Researcher: A phenylalanine sits on a loop at this site, beside helices carrying several leucines. The target is a PTS EIIA type-4 domain-containing protein from Eubacteriales, possibly just one domain of it.

The target sequence is: MARQILIATHASMAAGIKDSLGILAGNTDNITVINCFTEVPNPKPVIEEFFNNLPEEDELIVMTDLMAGSVNQMFMNYVPQRKFHLITGTNLPMALQIALCFEEEVTVDYIMESIAMAKEEIKYVNAEMAKFEEPDSDDDLF

The starting binder, a 64-residue minibinder, is: MTADERFRAILDEAKEVAAAGDLEGAERVLRELKRNIASSPHRDAQIQMTRIFEPYVERRRRRQ

Structure prediction before any mutation:
């Protein structure tokens, strides 16, 4: 039994995420990428073959780029048929959470916690920096 | 061995102790991760990776 991670995105975002995970967290042999509509011009047959060759005992987590996107919709078709987790809107913090999950099983609770943490990493940094500035003292001058 | 390579080796050990269910090993490895966060461009990522392992250790401790 193994934990399989599949990252599928428009173009080479998937490969880029895997590369970043490799530099940061090490071994990525359990991570498959599908660079849709560029390297893999027609992703449907590749996705079908992946599911056909997936051992029943293996845990699968799929991460895609866009909820309303055609890539994600291809995987949504498999949700009622197969046991796996489908996550979309992937950023690097989310991918790191999944790749380094130390639990024996990736649970729904772990996924929901990871999503909450990953969403917090999307910040308008200018506003974050403003939180550490002293209050504007112009009012004191007048 | 660079500081980043040292952190990576400890992270690999974290994966091993977690797979074995070794709570005492996990507590030791957590301390080693914290001690070995590198002064490098990877520092913030190493902090996040440590934050992934720490709650895991805490959950295992409570279930013991």
């Amino acid at each position: 039994m193994a934990r399989q991670i599949l990252i599928a995105t428009h173009a080479s975002m998937a490969a880029g995420i895997k590369d970043s995970l490799g530099i940061l967290a090490g071994n990525t042999d359990n991570i498959t990428v599908i660079n849709c509509f560029t390297e893999v011009p027609n992703p449907k047959p590749v996705i079908e073959e992946f599911f056909n060759n997936l051992p029943e005992e293996d845990e699968l987590i799929v991460m895609t780029d866009l909820m309303a996107g055609s890539v994600n919709q291809m995987f949504m078709n498999y949700v009622p048929q197969r046991k796996f987790h489908l996550i979309t809107g992937t950023n690097l913090p989310m991918a790191l959470q999944i790749a380094l999950c130390f639990e024996e099983e990736v649970t729904v609770d772990y996924i929901m916690e990871s999503i909450a943490m990953a969403k917090e990493e999307i910040k308008y940094v200018n506003a974050e920096m403003a939180k550490f500035e002293e209050p504007d003292s112009d009012d004191d001058l007048f | 061995m660079t500081a980043d390579e040292r952190f990576r080796a400890i992270l690999d050990e974290a994966k091993e102790v977690a797979a074995a269910g070794d709570l005492e090993g996990a507590e030791r490895v957590l301390r080693e991760l914290k001690r070995n966060i590198a002064s490098s461009p990877h520092r913030d990522a190493q902090i996040q990776m440590t934050r992934i392992f720490e709650p895991y250790v805490e959950r295992r401790r409570r279930r013991q």

How do they meet?

Modeller: The structures and all the changes in binding are computed, with none of them measured. The binder lays helices 1 and 3 across the target's L24, A25, L96, L100 and that loop phenylalanine, F102. Each swap is made in the binder and compared with the parent, the best design so far.

Researcher: How does Q48Y change affinity for the target?

Modeller: It probably raises it. On helix 3, Q48 packs only against the target's L96. Tyrosine keeps that contact, extends to P93, Q97 and E121, and hydrogen-bonds to Q97 and the P93 backbone. A broad ring with a polar tip seems to suit this partly greasy, partly polar surface. This candidate becomes the parent.

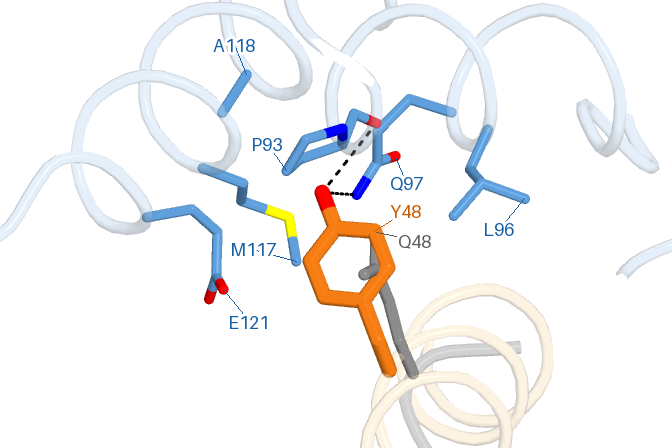
Q48Y near the target's P93, L96, Q97 and E121, with the old side chain gray, the new one orange and target residues blue. Only one of the repeated predictions is pictured each time, with dashes for its possible hydrogen bonds; some don't hold up in repeat predictions, and the text doesn't count them.

Researcher: What is the expected affinity change for K15F?

Modeller: A decrease. K15, on helix 1, hydrogen-bonds to the backbone of the target's A25. Phenylalanine trades that for packing on L100 and F102. The binder's R8 picks up L24, but its bond to the G22 backbone goes, as does Y48's bond to P93. The new packing apparently doesn't cover those losses, so K15 stays.

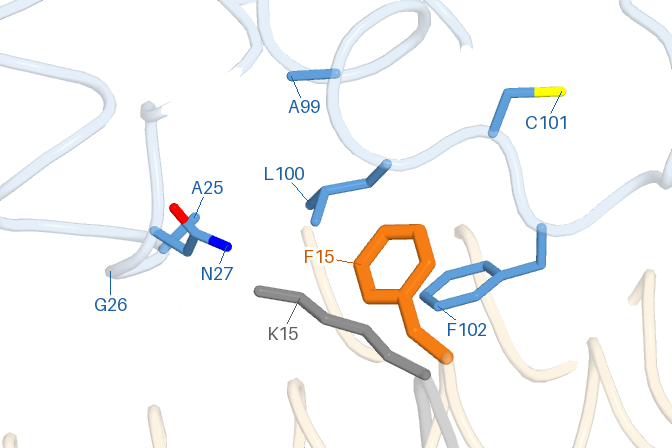
K15F with the target's A25, L100 and F102.

Researcher: Would A18Q bind less well than the parent?

Modeller: Yes, far less well, by the prediction. A18 on helix 1 rests against the target's F102, and with glutamine there is no reliable model of the complex. I infer that the longer side chain lacks room beside the ring.

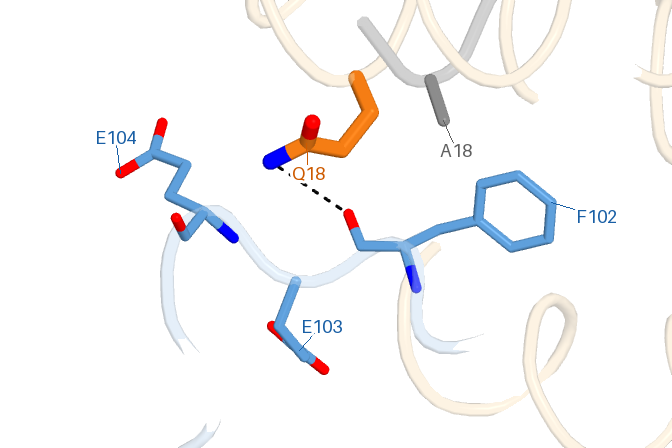
A18Q beside the target's F102, E103 and E104.

Researcher: Should I prioritize R8I when choosing which binders to make?

Modeller: Yes, predicted binding rises. R8, on helix 1, hydrogen-bonds to the backbone of the target's G22 and I23 and touches A25 and G26. Isoleucine gives up those bonds and packs on L24, A25 and G26, while the binder's K15 loses its bond to A25. Nonpolar packing seems worth more here than hydrogen bonds that water could also supply. R8I joins Q48Y in the parent.

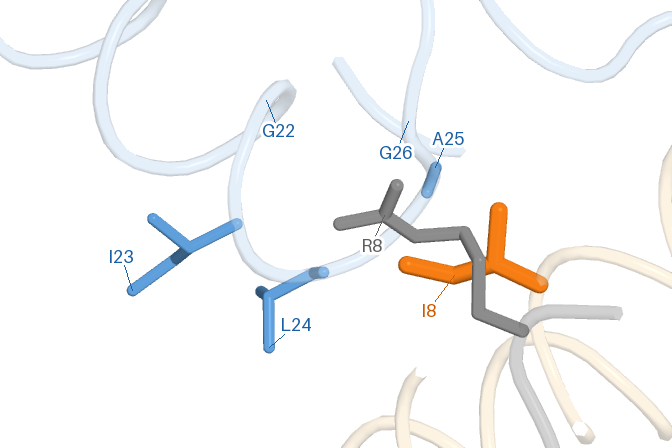
R8I along the target's G22 to G26.

Researcher: Does R59I weaken the interaction?

Modeller: Yes, sharply in the prediction. R59 on helix 3 forms a salt bridge with the target's E103, whereas isoleucine finds no lasting contact. The binder's R60 takes up a bridge to E103, but R63 loses its own, and Y48 loses its bond to P93. This acidic edge likely needs a long, positive side chain at 59, so the arginine stays.

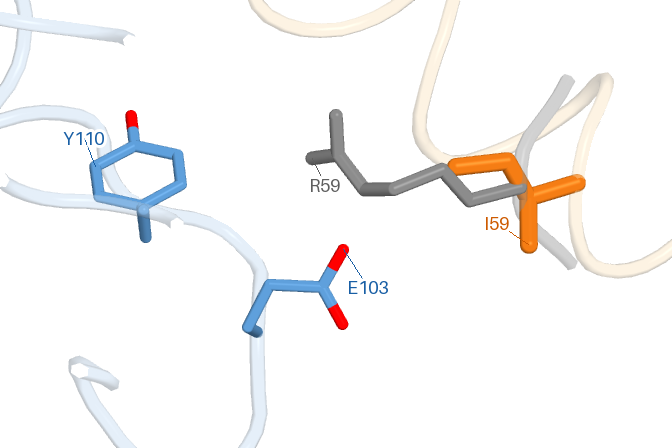
R59I near the target's E103 and Y110.

Researcher: Is F53A something I'd regret ordering, binding-wise?

Modeller: Probably, since modelled binding gets much worse. F53 on helix 3 packs against the target's F102, and the alanine candidate doesn't settle into a convincing pose. Cutting the side chain to a methyl group may leave a gap beside F102 or loosen the binder's own core.

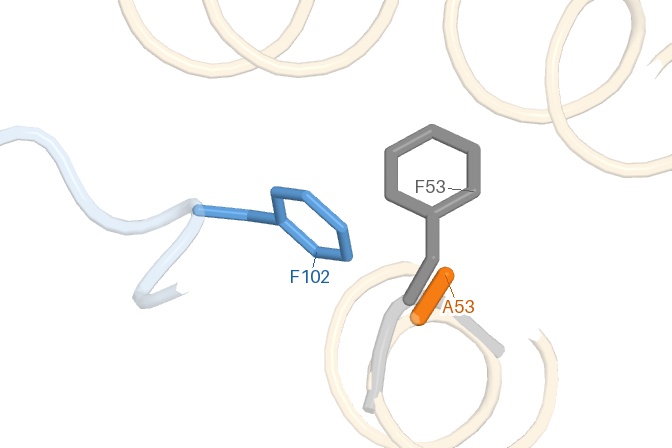
F53A next to the target's F102.

Researcher: How does I52L/R59H change affinity?

Modeller: It probably lowers it a great deal. Both sit on helix 3, where I52 packs among the target's L96, Q97, L100 and F102, and R59 pairs with E103. The candidate has no dependable placement. Leucine branches differently, and histidine is shorter than arginine and mostly uncharged, so either could be responsible. Neither is kept.

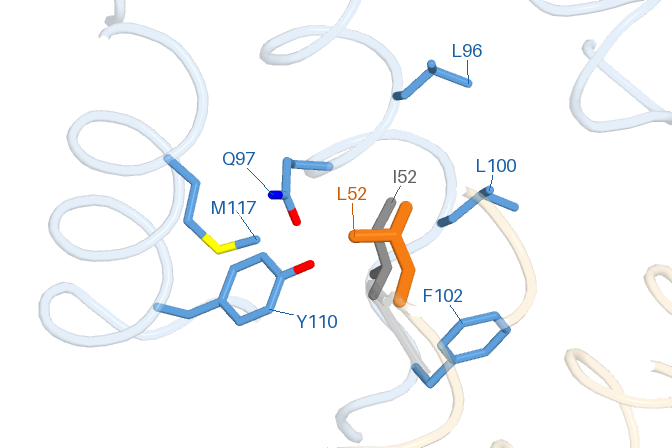
The I52L swap of the pair, among the target's L96, Q97, L100 and F102.

Researcher: What is the expected affinity change for A18L?

Modeller: A large decrease. Alanine's contact with the target's F102 again gives way to an uncertain pose. Polar glutamine and nonpolar leucine fare alike, which points to size as the problem. The parent keeps A18.

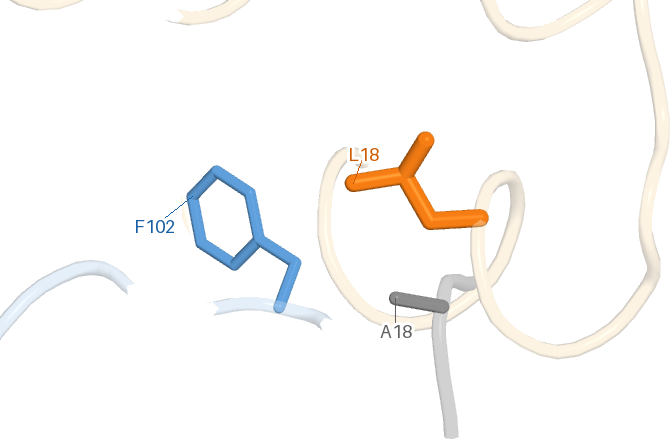
A18L beside the target's F102.

Researcher: Would P55N bind less well than the parent?

Modeller: No, it is predicted to bind better. P55 on helix 3 has no steady contact, and asparagine only grazes the target's E113 and M117. The binder's R59, though, gains packing on Y110 and a salt bridge to E113. Removing a proline may let the helix relax and present R59 more favorably. P55N is carried forward.

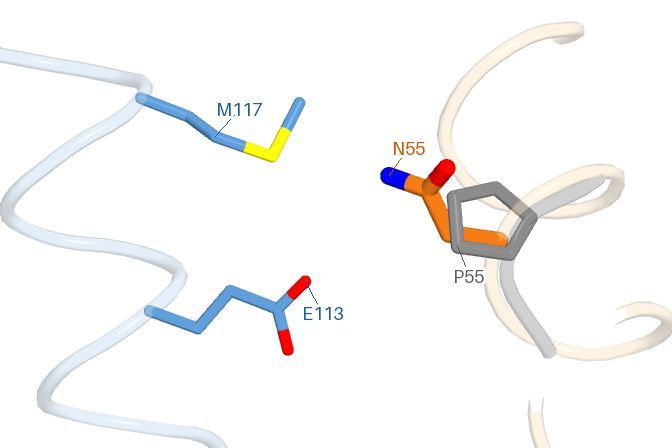
P55N near the target's E113 and M117.

Researcher: Should I prioritize F7Y?

Modeller: There's no particular reason to, as computed binding is about the same. Neither ring at this helix 1 position holds a contact with the target, so the added hydroxyl has no partner there. The parent keeps F7.

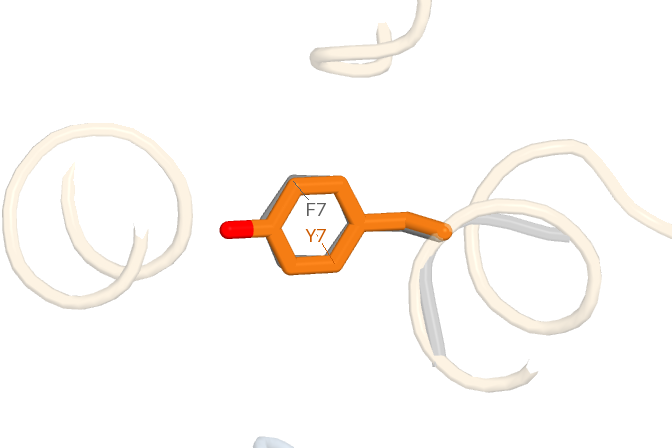
F7Y, with no target residue close enough to draw.

Researcher: Does R60Q weaken the interaction?

Modeller: No, the modelled interaction is essentially unaffected. R60 on helix 3 has no regular partner on the target, and glutamine just brushes E103. This charge looks dispensable, but removing it gains nothing, so the parent stands.

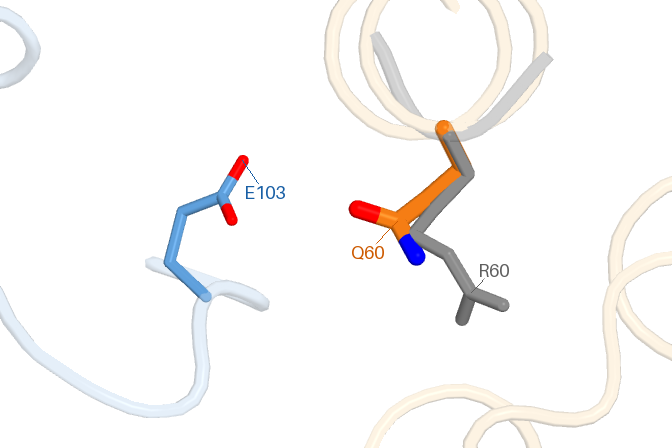
R60Q near the target's E103.

Researcher: Would I regret ordering F53L?

Modeller: Not really, since predicted binding hardly moves. Leucine packs on the target's F102 as phenylalanine does. Taken with F53A, that suggests the position needs hydrophobic bulk, which needn't be aromatic. F53 remains in the parent.

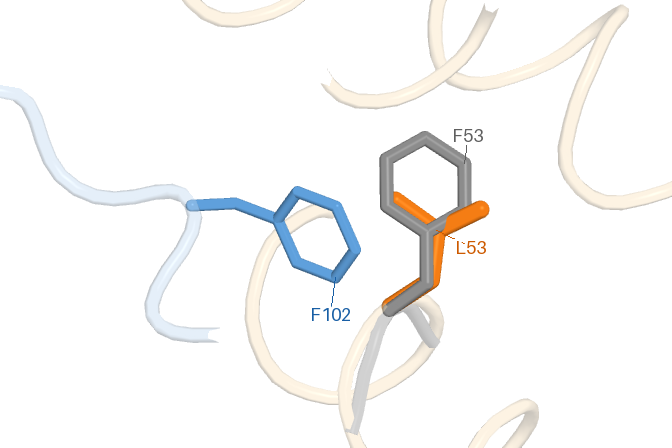
F53L against the target's F102.

Researcher: How does A45F/I52Y change affinity?

Modeller: It probably lowers it steeply. On helix 3, A45 lies against the target's L24, and I52 against L96, Q97, L100 and F102. With both enlarged, no trustworthy complex emerges. Crowding is plausible, but I can't assign it to either ring, and the pair is dropped.

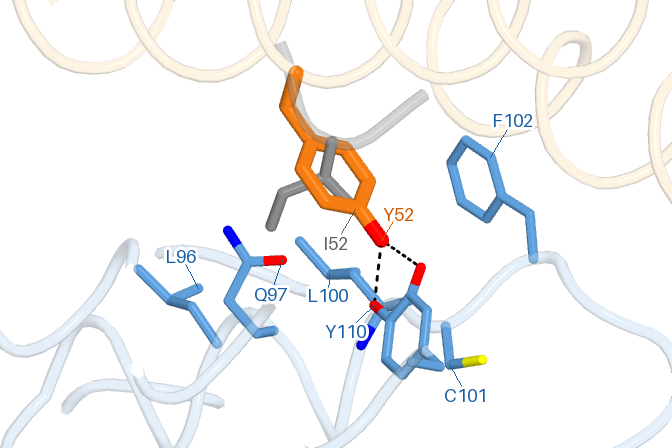
The I52Y swap of the pair, with the target's L96, Q97, L100 and F102.

Researcher: What is the expected affinity change for R51K?

Modeller: None to speak of. R51 on helix 3 packs on the target's M117, which lysine touches only lightly. Both are long and positive, and the closeness of that contact seems to matter little. R51 stays.

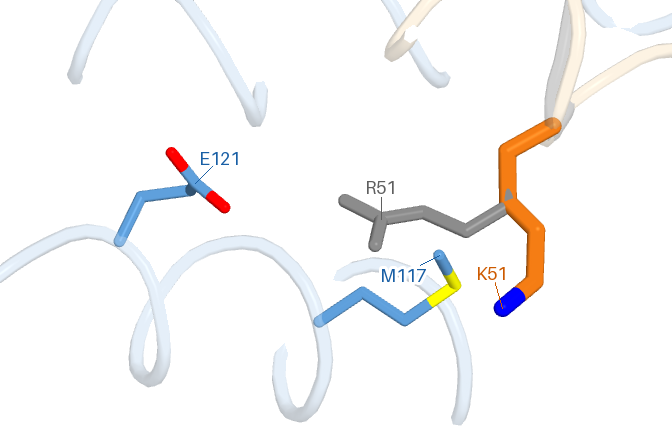
R51K near the target's M117 and E121.

Researcher: Would A14P bind less well than the parent?

Modeller: Yes, it is expected to bind much less well. Proline still packs on the target's F102, as A14 does, and the binder's I8 loses G26. That small change hardly explains the drop. Proline can't donate a backbone hydrogen bond, so it may distort helix 1. The alanine stays.

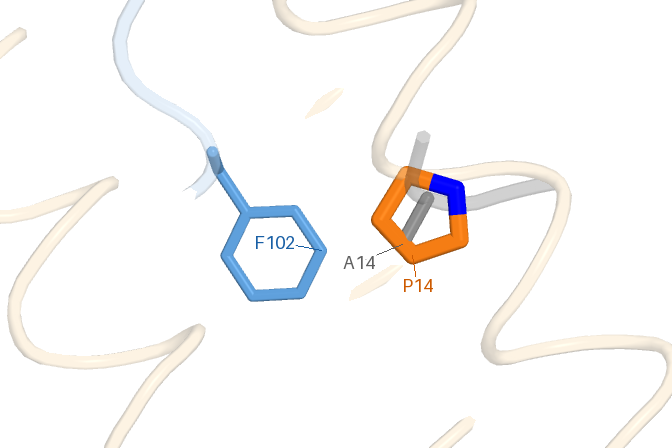
A14P beside the target's F102.

Researcher: Should I prioritize K15W?

Modeller: No, predicted binding falls. In this parent, K15 packs on the target's F102, and tryptophan adds L100 and C101. As with K15F, wider contact brings no benefit. The lost charge or the stiff ring could be the cost, though the contacts don't settle it. Lysine is retained.

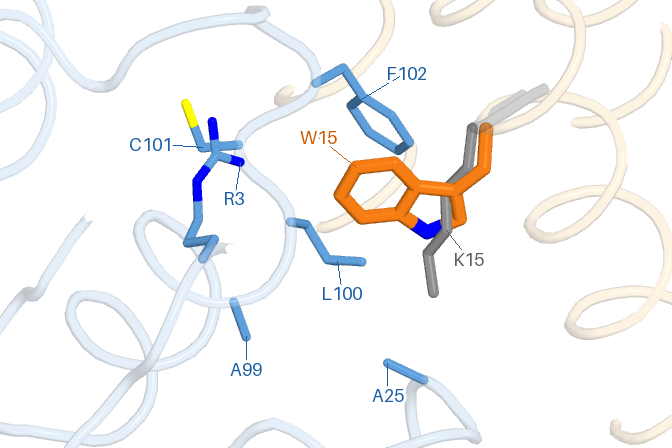
K15W near the target's L100, C101 and F102.

Researcher: Does R59K weaken the interaction?

Modeller: No, it is essentially unaffected in the prediction. R59 bridges to the target's E103 and E113 and packs on Y110, while lysine keeps only the E113 bridge. Set against R59I, this suggests that a positive charge with enough reach matters more than the exact partners. The parent keeps R59.

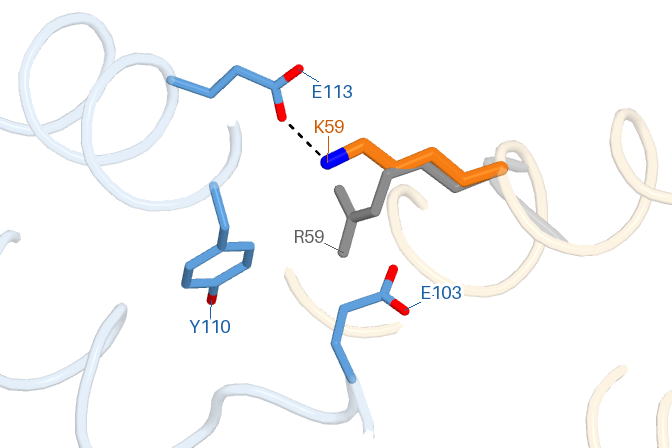
R59K with the target's E103, Y110 and E113.

Researcher: Is E16R/D44G something I'd regret ordering?

Modeller: No, it improves predicted binding. Neither position 16 on helix 1 nor 44 on helix 3 makes steady contact with the target, before or after, so contacts don't explain the gain. A more positive binder might suit this acidic target, but that is inference, and neither swap can take the credit alone. Both enter the parent.

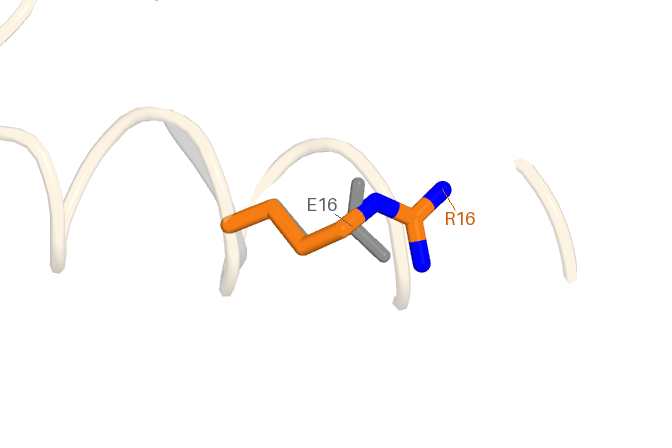
The E16R swap of the pair, with no target residue close enough to draw.

Researcher: Which design comes out best overall?

Modeller: The one carrying R8I/E16R/D44G/Q48Y/P55N. It is predicted to bind far better than the start, with a confidently modelled interface.

Its sequence is: MTADERFIAILDEAKRVAAAGDLEGAERVLRELKRNIASSPHRGAQIYMTRIFENYVERRRRRQ

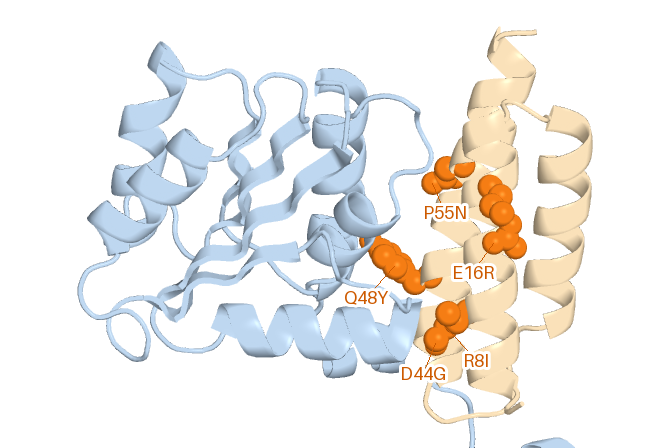
The whole final complex, with the target pale blue, the binder pale orange and side chains that differ from the start as orange spheres.

Researcher: What does this target want from a binder?

Modeller: The predictions favor a close fit around the target's F102, with alanine at binder positions 14 and 18, lysine at 15, a sizeable hydrophobe such as phenylalanine or leucine at 53, and Y56 alongside. The binder's I8, L11, A45, M49 and I52 cover the nonpolar patch formed by the target's L24, A25, L96 and L100, though of these only I8 is compared on its own.

At the margins, they favor a tyrosine at 48 that both packs and hydrogen-bonds near the target's P93 and Q97, and arginine or lysine at 59 facing the glutamates E103 and E113. Asparagine is preferred over proline at 55, and E16R/D44G is favored as a pair.

They argue against enlarging 18, shrinking 53 to alanine, losing the charge at 59, and putting proline at 14 or an aromatic ring at 15. Changes to I52 also call for caution, although they appear only alongside other swaps.